# Interface mutations in a minibinder against a Psychrobacter WG repeat protein

A tryptophan on a β-strand was the most distinctive residue of the binding site on the target, a WG repeat protein from Psychrobacter. Aromatic, aliphatic and charged residues surrounded it. Every structure and binding outcome described here was computed rather than measured.

Target sequence: MDSFSNDRAPIYEFNTELWGFIDTNGKEVVAPQYDGLGGHYGFHEGLLGVIKDDKWGFVTKTGAVAVPFIYDEIRPFREQLAGVHKGNRWGFIDGANRTVIPFKFSDDKVQRMSVTSFGATYFNFNNGTAQIEEKSDGTSVCINKLGKIVACSEW

Starting binder, 88 residues in three helices: SNINMKGMTKEELDAIARMVKETVGRILEYSLEDLEETYEIAEDLIENLIKVVYKEEDPKEIKRLIRRIDTLEVGKEMLFLEIERRNQ

Each variant was compared with the parent sequence, meaning the best design up to that point. Mutated positions always refer to the binder.

## 1. Positions 55 and 67

Following K to D at position 55 and R to K at position 67, predicted binding was far worse than for the parent sequence. Binder K55 had grazed target R112, while R67 lay against target I51 and formed a salt bridge and a backbone hydrogen bond with D54. The variant could not be placed reliably, leaving its contacts unknown.

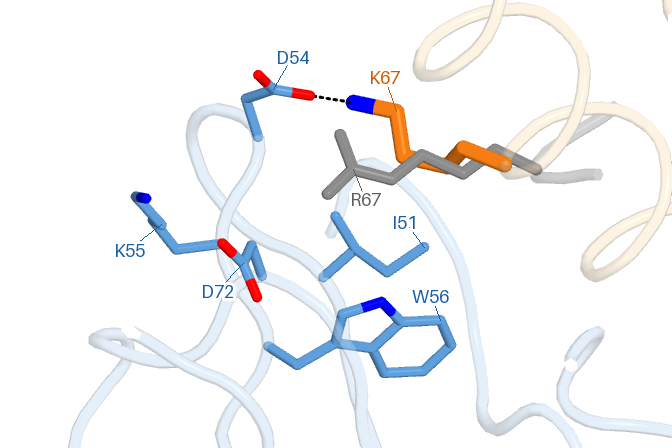
R to K at position 67 near target I51 and D54, with the old side chain gray, the new one orange and target residues blue. Dashes in these pictures mark polar contacts in a single prediction; the text goes by what most predictions agree on, which may be fewer bonds.

## 2. Positions 18 and 67

Swapped into the parent sequence, R to D at position 18 and R to V at position 67 impaired predicted binding. No dependable pose emerged. Binder R18 had only brushed target F14. Valine could not keep the salt bridge to target D54, but neither mutation was tested alone.

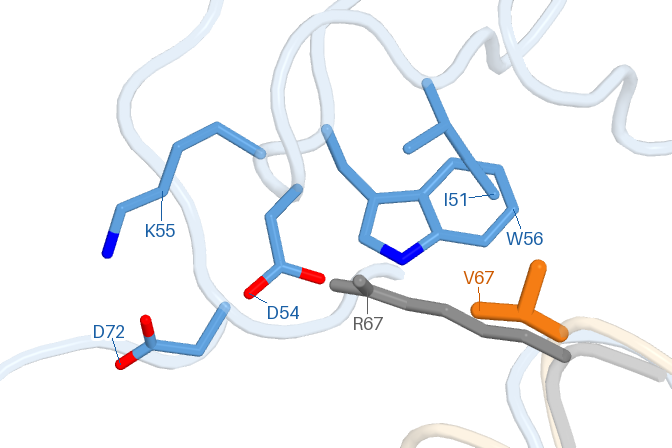
R to V at position 67 beside target I51, D54 and W56.

## 3. Positions 54 and 78

With Y to E at position 54 and M to L at position 78, computed affinity came out far behind the parent's, and the binder's placement was uncertain. Binder Y54 had made a backbone hydrogen bond with target R112, and M78 had rested on target P10, I11 and W19. Losing the ring, or the reach of flexible methionine, may have loosened the fit.

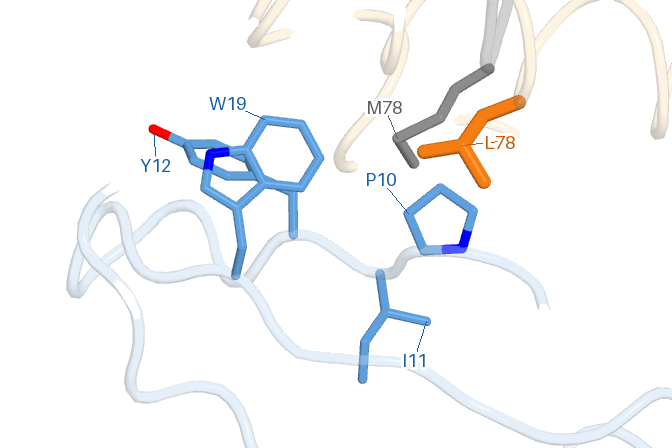
M to L at position 78 among target P10, I11, Y12 and W19.

## 4. Positions 21 and 25

After K to A at position 21 and G to M at position 25, the target was predicted to be bound far less well. Binder K21 had leaned on target Y12, and G25 sat close to Y12 and F14. Alanine may have removed packing or methionine crowded these rings, although no reliable pose showed either.

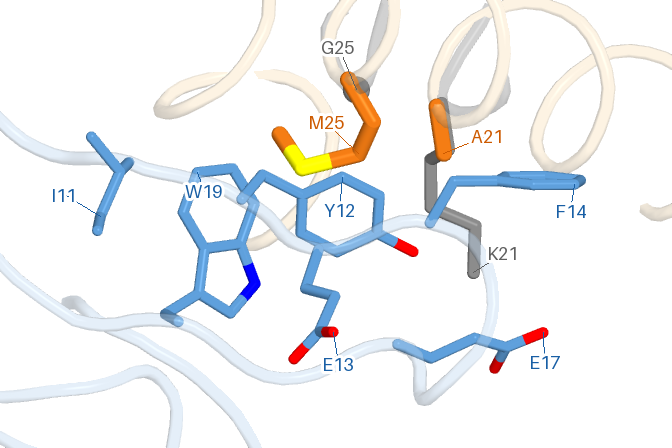
K to A at position 21 and G to M at position 25, overlaid on the parent's pose near target Y12 and F14.

## 5. Positions 67 and 77

Introducing R to N at position 67 and E to F at position 77 severely weakened modelled binding. Neutral asparagine could not replace the salt bridge to target D54, and phenylalanine added bulk where binder E77 had met target Y41. The complex was too uncertain to tell which mattered.

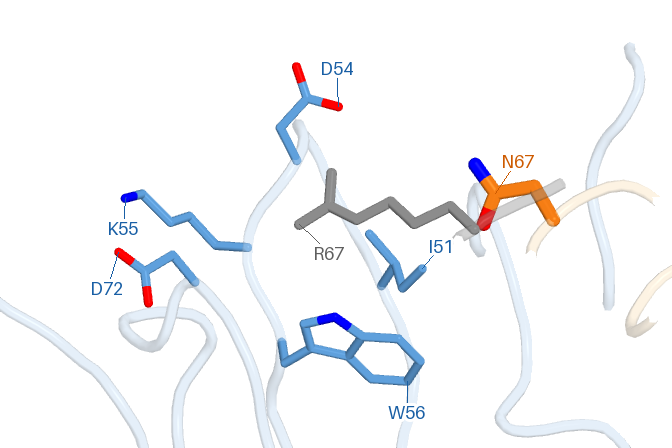
R to N at position 67 near target I51, D54 and W56.

## 6. Positions 25 and 57

The expected affinity of the variant with G to Y at position 25 and E to K at position 57 fell far behind the parent's. It had no trustworthy pose. Tyrosine may have crowded target Y12 and F14, while lysine, replacing a loop glutamate that skimmed target R112, may have repelled that arginine.

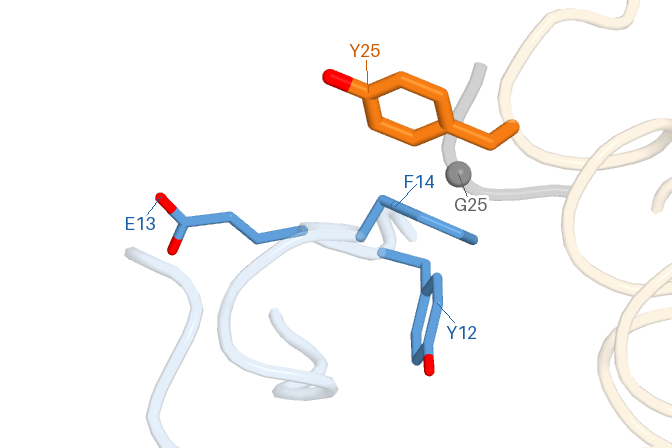
G to Y at position 25 beside target Y12, E13 and F14.

## 7. Positions 70 and 74

Following D to L at position 70 and V to M at position 74, predicted binding was much poorer, with no settled pose. Binder D70 had hydrogen-bonded to target S117 and touched F118, while V74 nestled among target P10, W19, L37 and Y41. A leucine side chain cannot form that bond, and methionine was possibly too long for the hydrophobic patch.

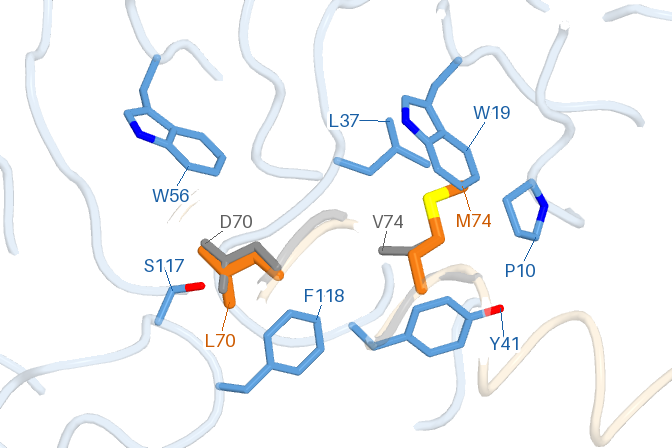
D to L at position 70 and V to M at position 74, overlaid on the parent's pose near target W19, L37, S117 and F118.

## 8. Positions 66 and 71

Placed in the parent sequence, I to K at position 66 and T to N at position 71 greatly boosted predicted binding. Binder N71 kept threonine's contact with target W19 and added a hydrogen bond to the D35 backbone, plausibly because its amide reached further. Binder K66 exchanged packing against target V115 and T116 for light contacts with target E73, V115 and F118, perhaps gaining some charge attraction. Binder E77 also shifted from target Y41 to S3 and the F4 backbone. Both mutations were carried forward.

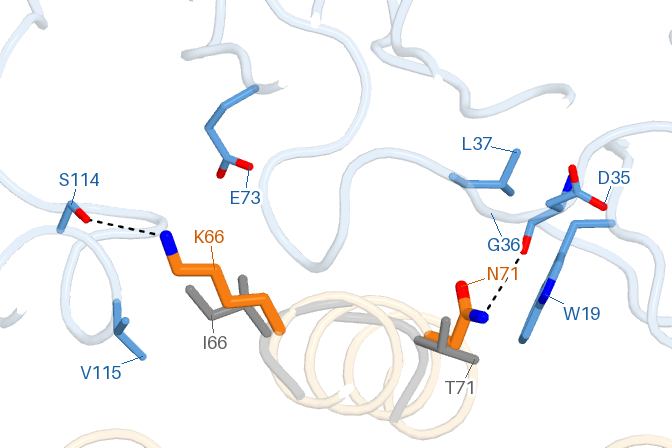
I to K at position 66 and T to N at position 71 with target W19, D35, E73 and V115.

## 9. Positions 66 and 74

With K to I at position 66 and V to A at position 74, computed affinity came out far behind that of the new parent. No pose was reliable. The reversion removed a positive charge near target E73, and alanine probably underfilled the space binder V74 had occupied against target P10, W19, L37 and G39.

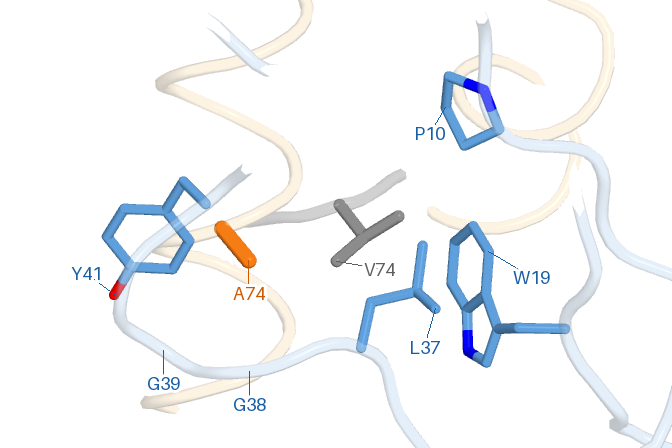
V to A at position 74 among target P10, W19, L37 and Y41.

## 10. Positions 21 and 81

After K to M at position 21 and L to F at position 81, the target was predicted to be bound better. Binder M21 retained target Y12 and also reached W19, while F81 met target S3 and Y41 where leucine had met A9. Broader nonpolar contact with the rings may have outweighed losses that included the bond from binder N71 to target D35. Both mutations were kept.

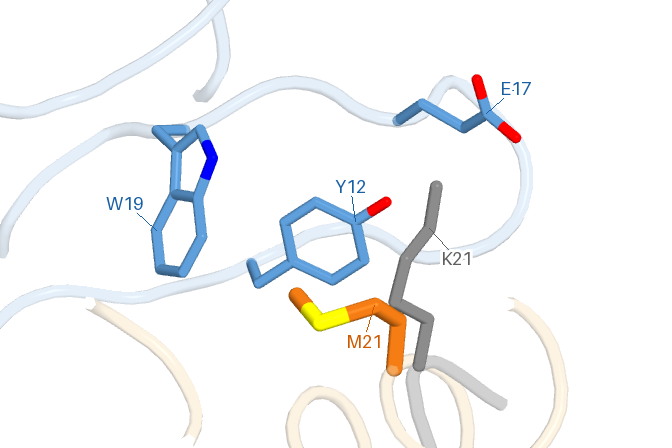
K to M at position 21 beside target Y12, E17 and W19.

## 11. Positions 18 and 67

Swapped into the parent sequence, R to H at position 18 and R to V at position 67 improved modelled binding. Binder H18 hydrogen-bonded to target E17, where arginine had merely brushed F14. V67 stayed against target I51 without the D54 salt bridge. Meanwhile, binder K66 formed a salt bridge with target E73, and binder K63 bonded to the target D54 backbone, albeit near the like-charged K55.

The same valine had appeared in the weaker variant 2, so the difference presumably lay at position 18 or in the intervening mutations. This variant became the parent.

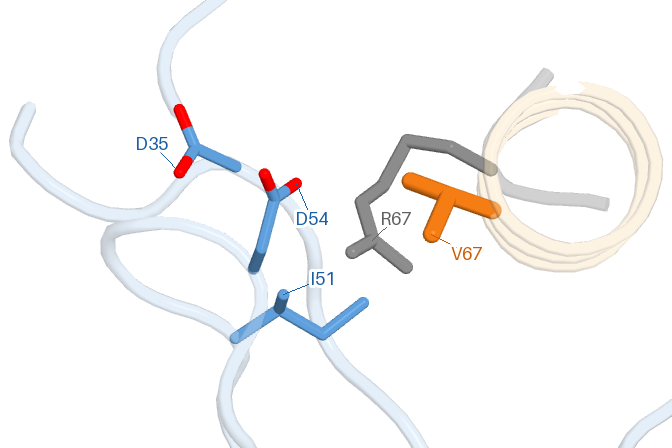
R to V at position 67 near target D35, I51 and D54.

## 12. Positions 63 and 71

The predicted affinity of the variant with K to H at position 63 and N to K at position 71 trailed the parent's by a wide margin. Binder H63 still hydrogen-bonded to target D54 but no longer packed against it. In this parent, N71 had touched target W19 and bonded to both W19 and the D35 backbone, whereas K71 kept only the backbone bond. Releasing the tryptophan may have been costly, although binder V67 and I69 also lost target I51 and T116.

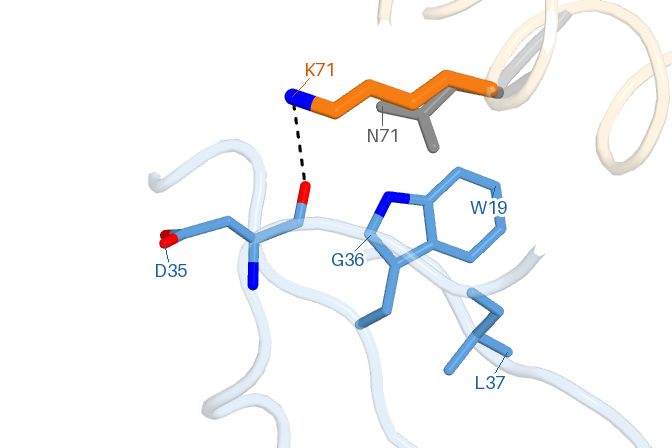
N to K at position 71 beside target W19, D35 and L37.

## 13. Positions 28 and 73

Following L to K at position 28 and E to F at position 73, the target was expected to be bound about as well as by the parent, which was retained. Neither residue at position 28 engaged the target steadily. At position 73, glutamate and phenylalanine both lay against target F118, suggesting that a ring added little.

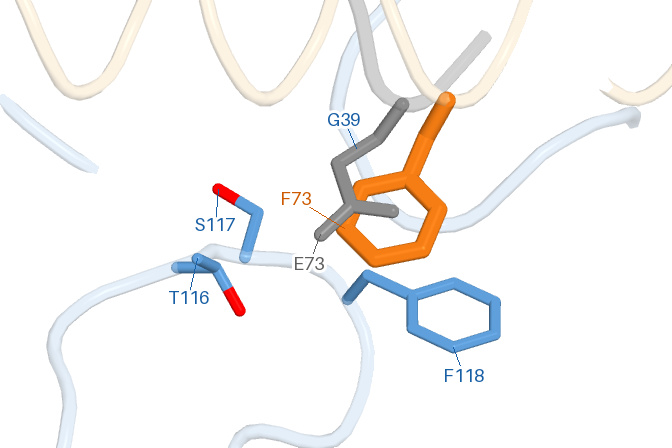
E to F at position 73 near target T116, S117 and F118.

## 14. Positions 22 and 75

Introducing E to F at position 22 and G to I at position 75 impaired computed binding. Binder F22 touched target F14, as glutamate had. I75 pressed against target W19, which glycine had scarcely reached, but binder M21 lost its packing and N71 its hydrogen bond there. The added bulk may have displaced better partners of the tryptophan.

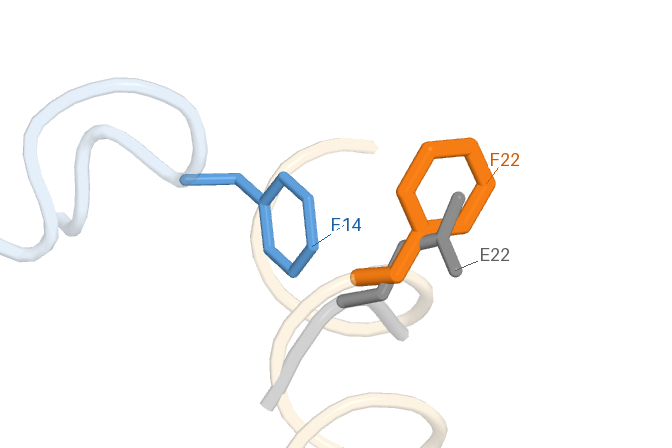
E to F at position 22 beside target F14.

## 15. Positions 18 and 63

With H to E at position 18 and K to F at position 63, predicted affinity came out roughly even with the parent's. Binder E18 replaced the hydrogen bond to target E17 with neighboring like charges. F63 stayed against target D54, losing the backbone bond but also the positive charge near target K55. These effects may have offset each other, and neither mutation was kept.

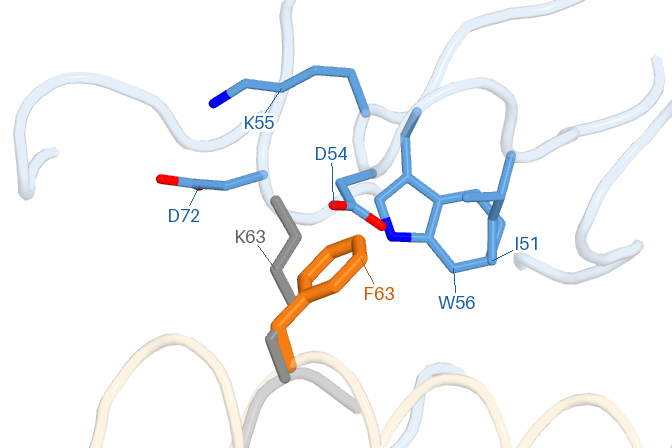
K to F at position 63 near target D54, K55 and D72.

## 16. Positions 71 and 81

After N to S at position 71 and F to L at position 81, predicted binding was about the same, and the parent was retained. Binder S71 touched target W19 without asparagine's hydrogen bonds, and L81 lost target S3 and Y41. Binder K63 and V74 gained target D72 and P10, respectively, but the contacts did not clearly explain this tolerance.

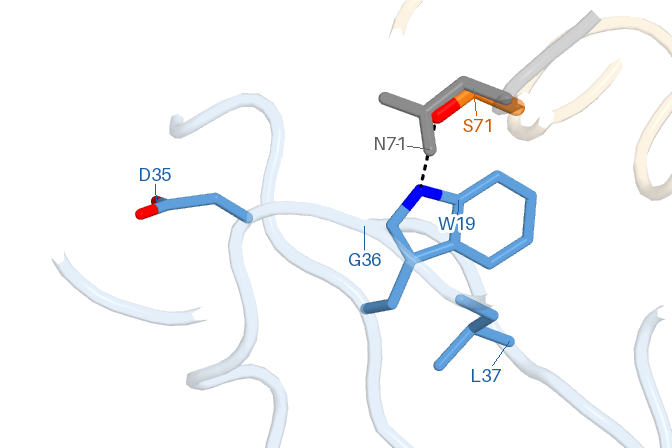
N to S at position 71 beside target W19, D35 and L37.

## Final design and target preferences

Variant 11 was the best overall and was predicted to bind far better than the start. It combined the mutations of variants 8, 10 and 11.

Final sequence: SNINMKGMTKEELDAIAHMVMETVGRILEYSLEDLEETYEIAEDLIENLIKVVYKEEDPKEIKRLKVRIDNLEVGKEMLFFEIERRNQ

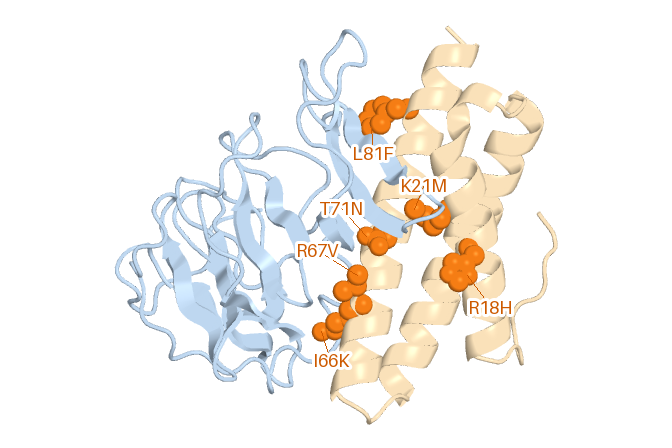
The final complex, with the target pale blue, the binder pale orange and side chains differing from the start as orange spheres.

The predictions favored a binder that surrounded target W19 and its hydrophobic neighbors, mainly from helix 3. It had valine at position 74, methionines at 21 and 78, and a small polar residue, asparagine or serine, at 71. Around this center, binder D70, K66 and H18 offered polar partners to target S117, E73 and E17, respectively. Binder V67 covered target I51, and Y54 lay against target R112 and V115. Positions 28, 73 and 81 appeared more permissive.

The predictions disfavored variants with bulky replacements for binder G25 or G75, alanine or methionine at 74, lysine at 71, leucine at 70 or 78, or glutamate at 54. Because mutations always came in pairs, each single-position preference remained an inference.